Fitting a nanobody to the reductase YffB

The site on YffB, a reductase from Methylococcus, posed a problem of mixed chemistry. Small helical residues and exposed hydrocarbon lay beside threonines, a histidine and flexible arginines. A binder had to cover nonpolar surface while finding partners for any polar groups it took away from water.

The target sequence was: MTTLTLYGIANCEACRKARQALESRGRSSCFHDLRRDGLDRLLLERMVTDLGWENLLNRRSATWRALPESIRTPLQRERALELMLEHPTLIKRPVVERAGRFFLGLADLLP

The starting nanobody, of 113 residues, was: QVQLQESGGGLVQAGGSLRLSCAASGNIYSNNVMGWYRQAPGKEREFVAAIISPRLLNYADSVKGRFTISRDNAKNTVYLQMNSLKPEDTAVYYCASLDDDYWGQGTQVTVSS

Predicted complex (target, then binder):
Amino acid sequence: MTTLTLYGIANCEACRKARQALESRGRSSCFHDLRRDGLDRLLLERMVTDLGWENLLNRRSATWRALPESIRTPLQRERALELMLEHPTLIKRPVVERAGRFFLGLADLLP
Amino acid sequence: QVQLQESGGGLVQAGGSLRLSCAASGNIYSNNVMGWYRQAPGKEREFVAAIISPRLLNYADSVKGRFTISRDNAKNTVYLQMNSLKPEDTAVYYCASLDDDYWGQGTQVTVSS
């Protein structure tokens, strides 16, 4: 079975639930903490290619709510990626990688 | 573990100034979004100011032009300079590291008429 890589933040409830769901099914997974283990432009571009930057953006985060309205509306792709690289809490969690493809959460990956 | 400690609050007459400090103990990322919030009695906590990056700051409309947020990474400290204070600014002021959801215990600011 292919090992899944979960990208997120260590203390995130959604990430904890996802890890528990995989463990209960005996599925191998690795966890990549976007703050501690890092996030570079190449990795983010791969995620954006599969998911779209608008879908990847976590508008429920405190970081998003702290942004000036003039930045949030209208937000363009390049600015969004720059913000996500600087502040990974702006990325929805978990992002799951399976065999080089990226998904939001586990719903499309578990039978 | 990060702890945030606010200081610099107190009693001041309307029109006066105060400078709040928020010292972080422990490691915080130098690019963490830091913010100030306040809560008056009987009201919900409200946003005051944030420093998202060195060139990207945000302020609540009610404090624009009077308050200035700044950051000294060498001292691991965030400041809120509060000028032209009004009685409506009376509140407990909280410092927060928004990327980590760490909050200080708060410092009281009281502005008398």

All structures and binding effects described here came from computer prediction, and none from experiment. Residues are numbered sequentially along each chain, without an antibody numbering scheme.

At the start, the binder's CDR1 loop met target Arg35, Glu86 and His87. CDR2 covered the target's mostly nonpolar stretch from Ala66 to Ile71, while CDR3 reached Ala62, Thr63, Thr89 and Arg35.

The first variant, I52G in CDR2, came out behind the starting design in the prediction. Binder Ile52 had rested against target Leu67 and His87, with a backbone hydrogen bond to the histidine. With glycine, the nanobody could not be placed reliably. Removing the side chain probably took away nonpolar cover and loosened the loop.

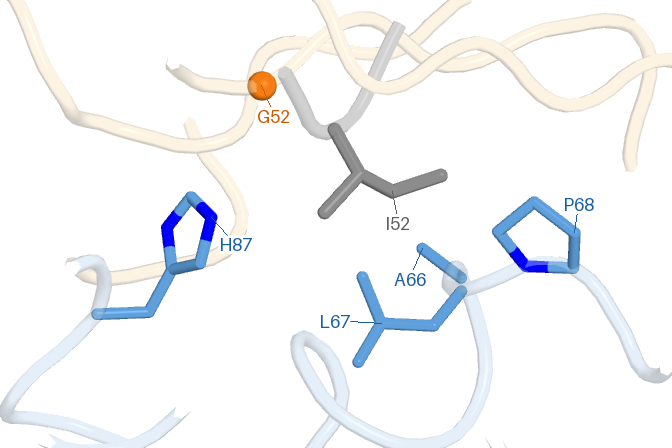
I52G near target Ala66, Leu67, Pro68 and His87, with the old side chain gray, the new one orange and target residues blue. The close-ups each come from a single predicted structure, whose polar contacts are dashed; the text follows the consensus of the predictions, so the two can differ.

Y29D/L57G was predicted to destabilize the complex greatly. Binder Tyr29 in CDR1 had lain against target Arg35, whereas Leu57 in CDR2 only grazed Pro68. No trustworthy arrangement emerged for the variant, so the lost ring and the more flexible CDR2 were both possible causes.

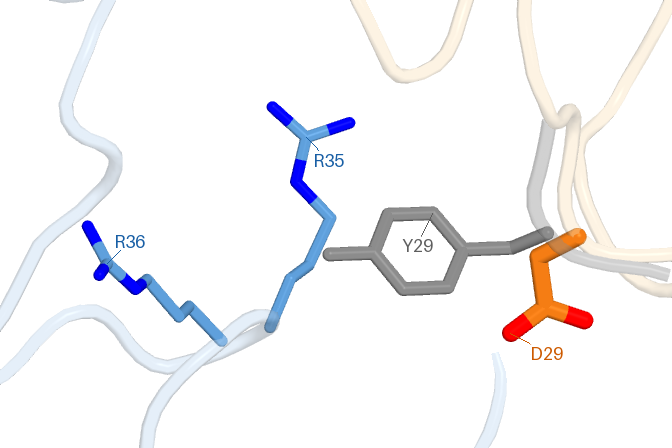
Y29D beside target Arg35 and Arg36.

L98V in CDR3 outperformed the starting design in silico and became the running best. Both leucine and valine sat against target Ala62. The shorter, branched side chain may have fitted this loop better, but the unchanged contact did not explain the gain.

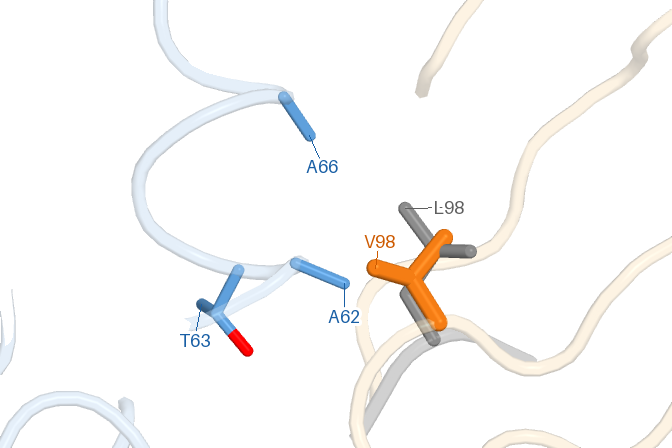
L98V beside target Ala62, Thr63 and Ala66.

For N58V/D100Y, the predicted effect was strongly negative. Binder Asn58 in CDR2 had hydrogen-bonded to the backbone of target Ala66 and touched Pro68, and Asp100 in CDR3 had formed a salt bridge with Arg35. Valine's side chain cannot hydrogen-bond, and tyrosine lacks the charge. The binding mode became uncertain, and neither edit could be blamed separately.

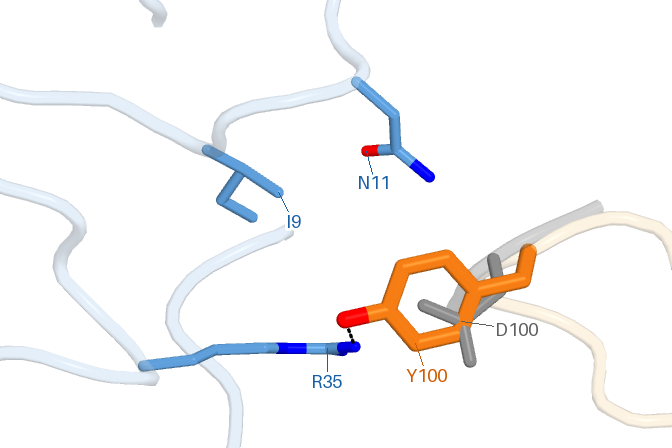
D100Y near target Ile9, Asn11 and Arg35.

Y29D alone was computed to be unfavorable against the running best. An aspartate might seem a natural partner for target Arg35, yet it found no lasting contact where the tyrosine had lain. Binder Asn31 also lost its hydrogen bond to the backbone of target Glu86, and contacts shifted around binder Asn58 and Asp99. A broad ring probably reached the arginine more easily than a short carboxylate could.

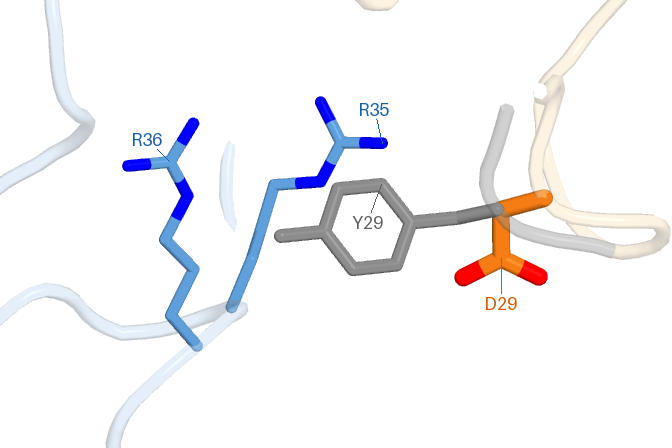
Y29D as a single edit, with target Arg35 and Arg36.

A50Y in CDR2 came out about level in the prediction and was not kept. Alanine had only brushed target Ala66, while tyrosine settled against it. Meanwhile, binder Asp99 lost its hydrogen bond to target Thr89. The added contact and the lost bond may have offset each other.

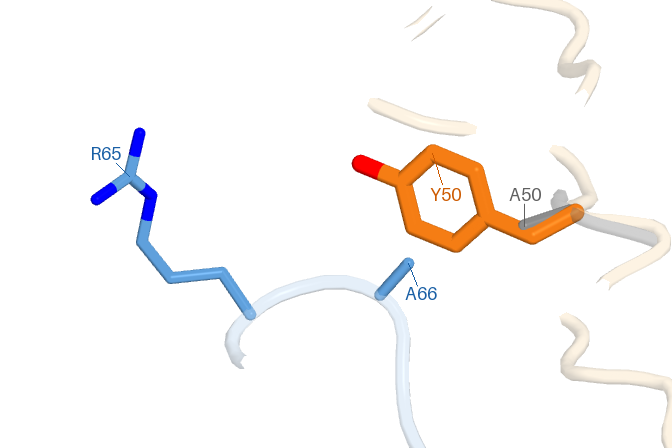
A50Y next to target Arg65 and Ala66.

I52F was predicted to stabilize the complex, and it joined Val98 in the running best. Like isoleucine, phenylalanine lay against target Ala66, Leu67 and His87, although the backbone hydrogen bond to His87 was absent from this model. Binder Asn58 gained contact with target Leu67. Together with the glycine result, this suggested that position 52 benefited from nonpolar bulk, with a flat ring covering the patch more fully.

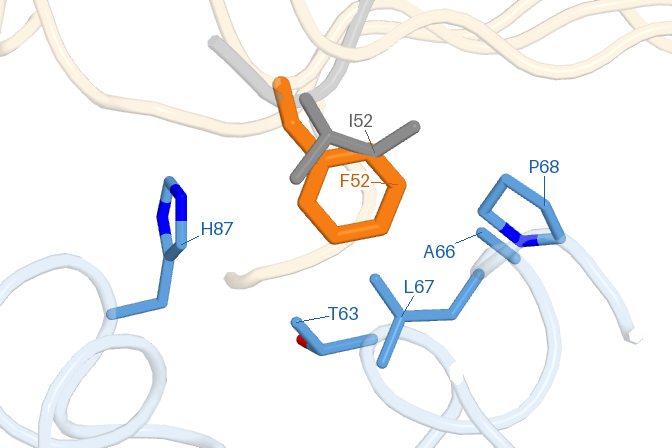
I52F among target Thr63, Ala66, Leu67, Pro68 and His87.

The predicted effect of N32T in CDR1 was roughly neutral, leaving the running best in place. Binder Asn32 had hydrogen-bonded to target Arg35, and threonine kept no consistent contact. That bond evidently added little, perhaps because water could readily replace it.

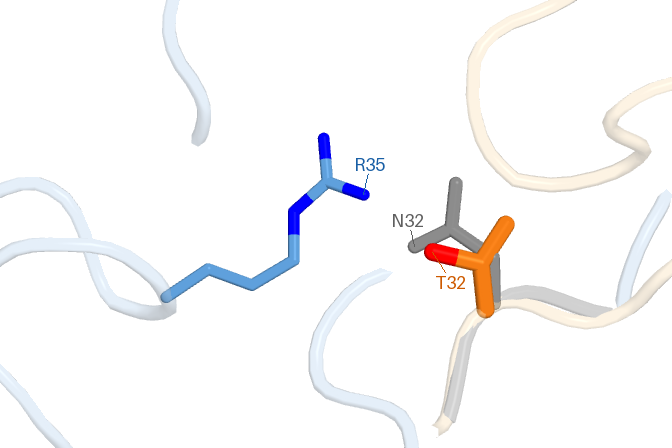
N32T beside target Arg35.

L56E in CDR2 underperformed by a wide margin in silico. Leucine had covered target Pro68 and Ile71, but glutamate held no stable contact, and the nanobody shifted. Framework residues Tyr37 and Phe47 gained contacts with target Ala62 and Arg65, respectively, while binder Asn31 and Val33 lost their hold around target Glu86 and His87. Hydrocarbon offers a carboxylate nothing in exchange for its water, which probably explained the displacement.

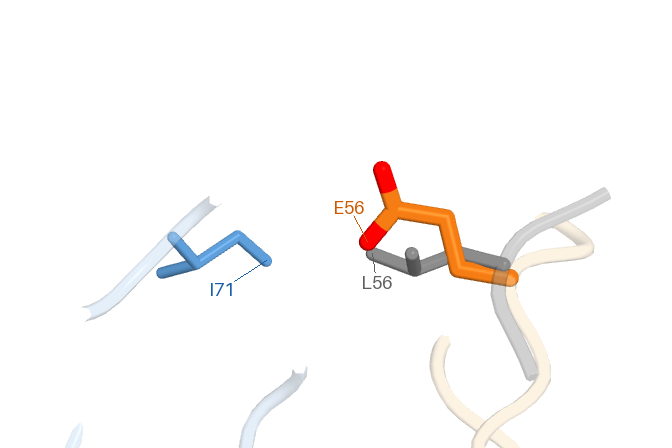
L56E near target Ile71, with the old binder laid onto the new pose.

D99L in CDR3 came out far behind in the prediction. Binder Asp99 had hydrogen-bonded to target Thr63 and Thr89, and with leucine the complex could not be modelled with confidence. Leucine resembles aspartate in shape but cannot accept hydrogen bonds, so it likely left the threonines without a partner. Charge thus appeared to suit this spot as much as hydrocarbon suited position 56.

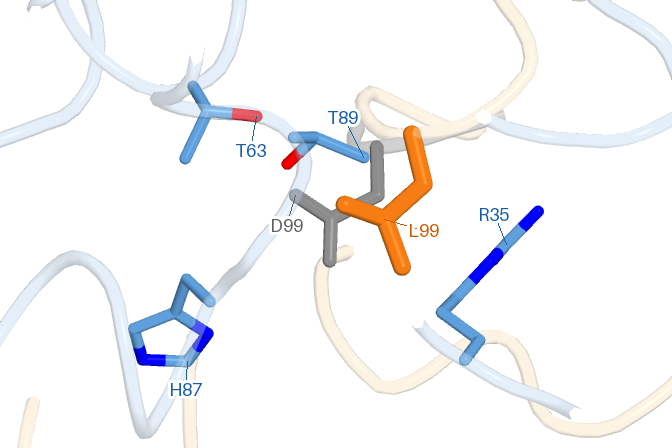
D99L among target Arg35, Thr63, His87 and Thr89.

V33P in CDR1 was computed to be unfavorable. Proline preserved valine's contact with target His87, but neighboring binder Asn32 lost its hydrogen bond to target Arg35. Since N32T had given up that bond at no clear cost, the penalty more plausibly came from proline's restricted backbone and missing amide hydrogen.

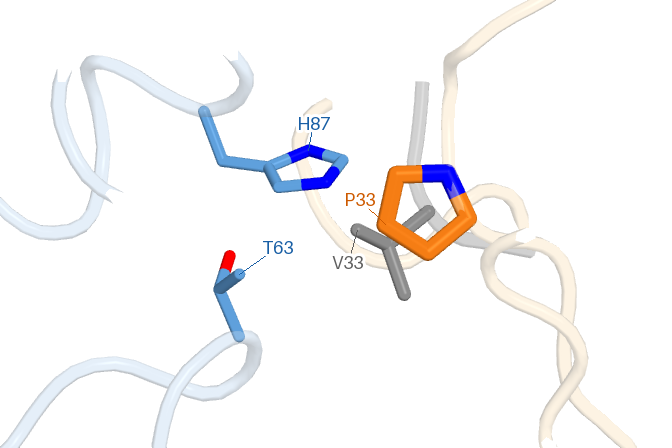
V33P beside target Thr63 and His87.

L57T/V98L came out ahead in the prediction, giving a running best with Phe52, Thr57 and the original Leu98. Locally, little changed: binder residue 57 still skimmed target Pro68, and residue 98 still met Ala62. In CDR1, however, Tyr29 gained contact with target Arg36, Asn31 with Arg35 and Val33 with Thr63. Hydrogen bonds from binder Asn31 to target Glu86 and from Asp99 to Thr89 disappeared, suggesting a small reseating of the loops. Neither edit could be credited alone. Threonine may have outweighed a cost of restoring leucine, or the preference at position 98 may have changed with its surroundings.

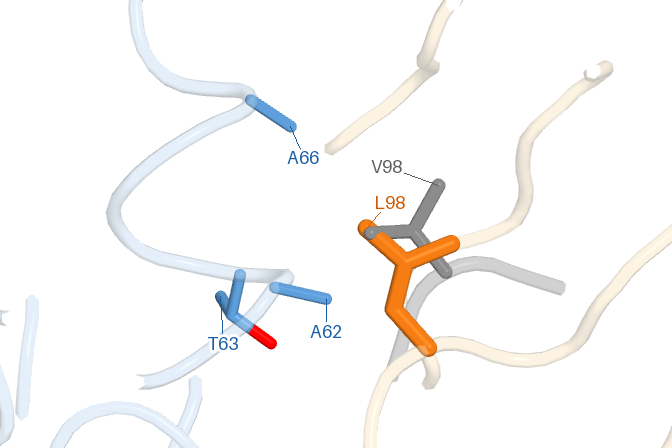
V98L near target Ala62, Thr63 and Ala66.

D101G in CDR3 underperformed the running best in silico. The aspartate had made only glancing contact with target Asn11, and glycine made none that persisted. Binder Asp99 regained its bond to target Thr89 but lost contact with Ser61, while binder Tyr29 and Asn31 parted from target Arg36 and Arg35, respectively. Asp101 may have mattered mainly by holding the loop's shape.

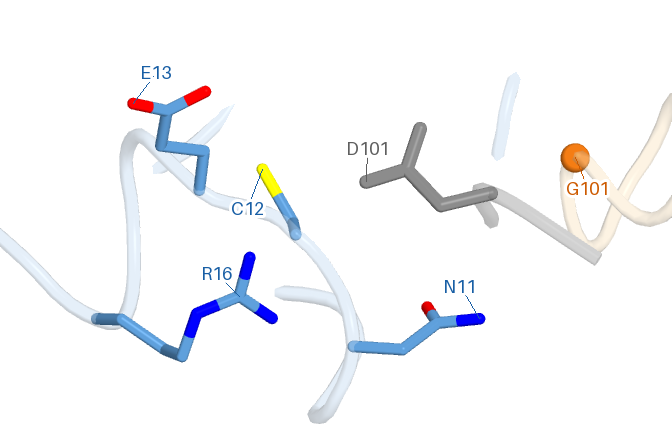
D101G near target Asn11, Cys12, Glu13 and Arg16.

The predicted effect of R55T/D101G was negative. Neither arginine nor threonine at CDR2 position 55 engaged the target consistently, and Gly101 again lost the light touch on target Asn11. The same CDR1 contacts with the arginines vanished, as did that of binder Phe52 with target Thr63, although hydrogen bonds to target Glu86 and Thr89 returned. Given its result alone, D101G could account for the decline, with no evident rescue by R55T.

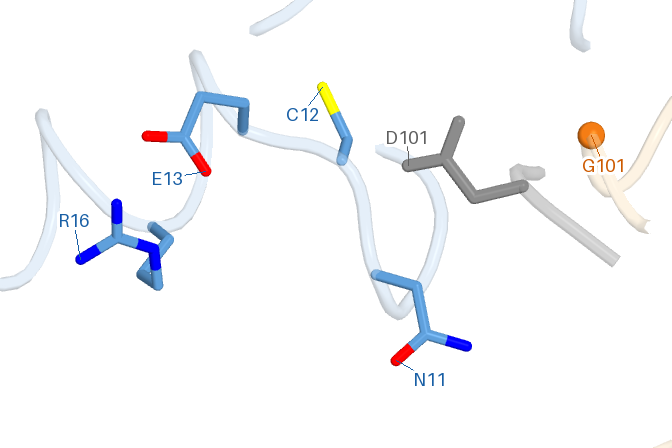
D101G from the paired variant, with target Asn11, Cys12, Glu13 and Arg16.

L98Y was predicted to destabilize the complex severely. Tyrosine reached beyond target Ala62 to Thr63 and Ala66, and the hydrogen bonds to Glu86 and Thr89 reappeared. Yet binder Tyr29 lost target Arg36, and both Asn31 and Asn32 lost Arg35. Where valine and leucine had fitted, the ring may have acted as a wedge that lifted CDR1, so a wider local contact did not mean a better predicted interface.

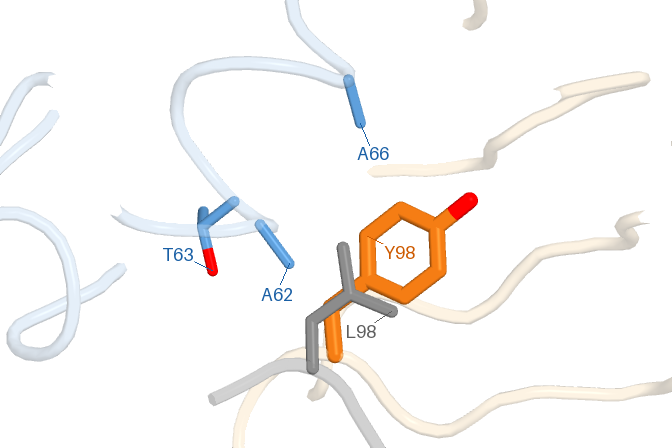
L98Y against target Ala62, Thr63 and Ala66.

N31I in CDR1 came out behind in the prediction. Asparagine had rested against target Arg35 and made a backbone hydrogen bond to His87, whereas isoleucine lost that bond and hardly reached the arginine. Binder Ser30 formed a new hydrogen bond to target Arg35, and Asn32 switched from Arg35 to Thr63 and Thr89. Binder Tyr29 lost target Arg36, and Asp100 lost its backbone bond to Asn11. The branched, nonpolar side chain probably forced the loop into a less suitable shape.

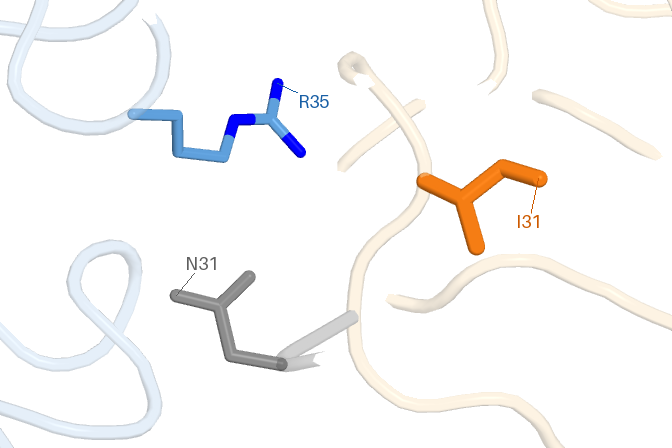
N31I beside target Arg35, with the old binder laid onto the new pose.

The best design overall was the one produced by L57T/V98L. It differed from the start only by I52F/L57T and came out far ahead of it in the prediction, with moderate confidence in the modelled interface.

Its sequence was: QVQLQESGGGLVQAGGSLRLSCAASGNIYSNNVMGWYRQAPGKEREFVAAIFSPRLTNYADSVKGRFTISRDNAKNTVYLQMNSLKPEDTAVYYCASLDDDYWGQGTQVTVSS

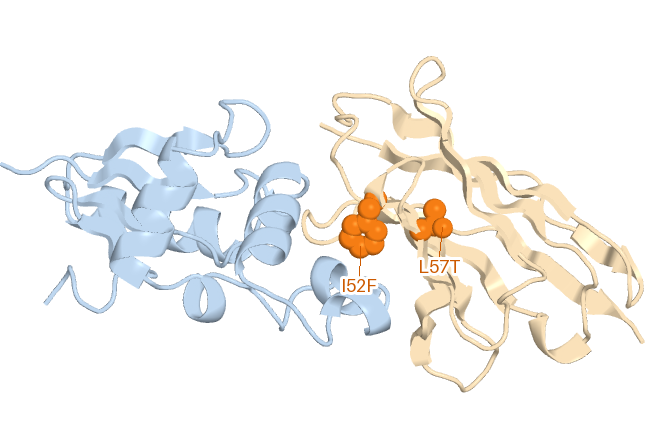
The final complex, with the target pale blue, the binder pale orange and the side chains that differ from the start as orange spheres.

For this target, the predictions favored nonpolar cover from CDR2: an aromatic ring at binder position 52 against target Thr63, Ala66, Leu67 and His87, and leucine at 56 over Pro68 and Ile71. They favored a modest aliphatic side chain at 98 against target Ala62, and aspartate at 99 for hydrogen bonding around Thr63. In CDR1, Tyr29 and Asn31 suited the target's arginines, with Asn31 and Val33 also meeting His87. Binder Asn58, bonded to the target backbone, and Asp100, paired with Arg35, looked worth preserving, though they were only changed together. Thr57 was likewise supported only as part of a pair, and positions 32 and 50 tolerated the substitutions tried.

The predictions argued against glycine at binder positions 52 and 101, proline at 33, acidic side chains at 29 and 56, a large ring at 98, and hydrocarbon in place of the polar groups at 31 and 99.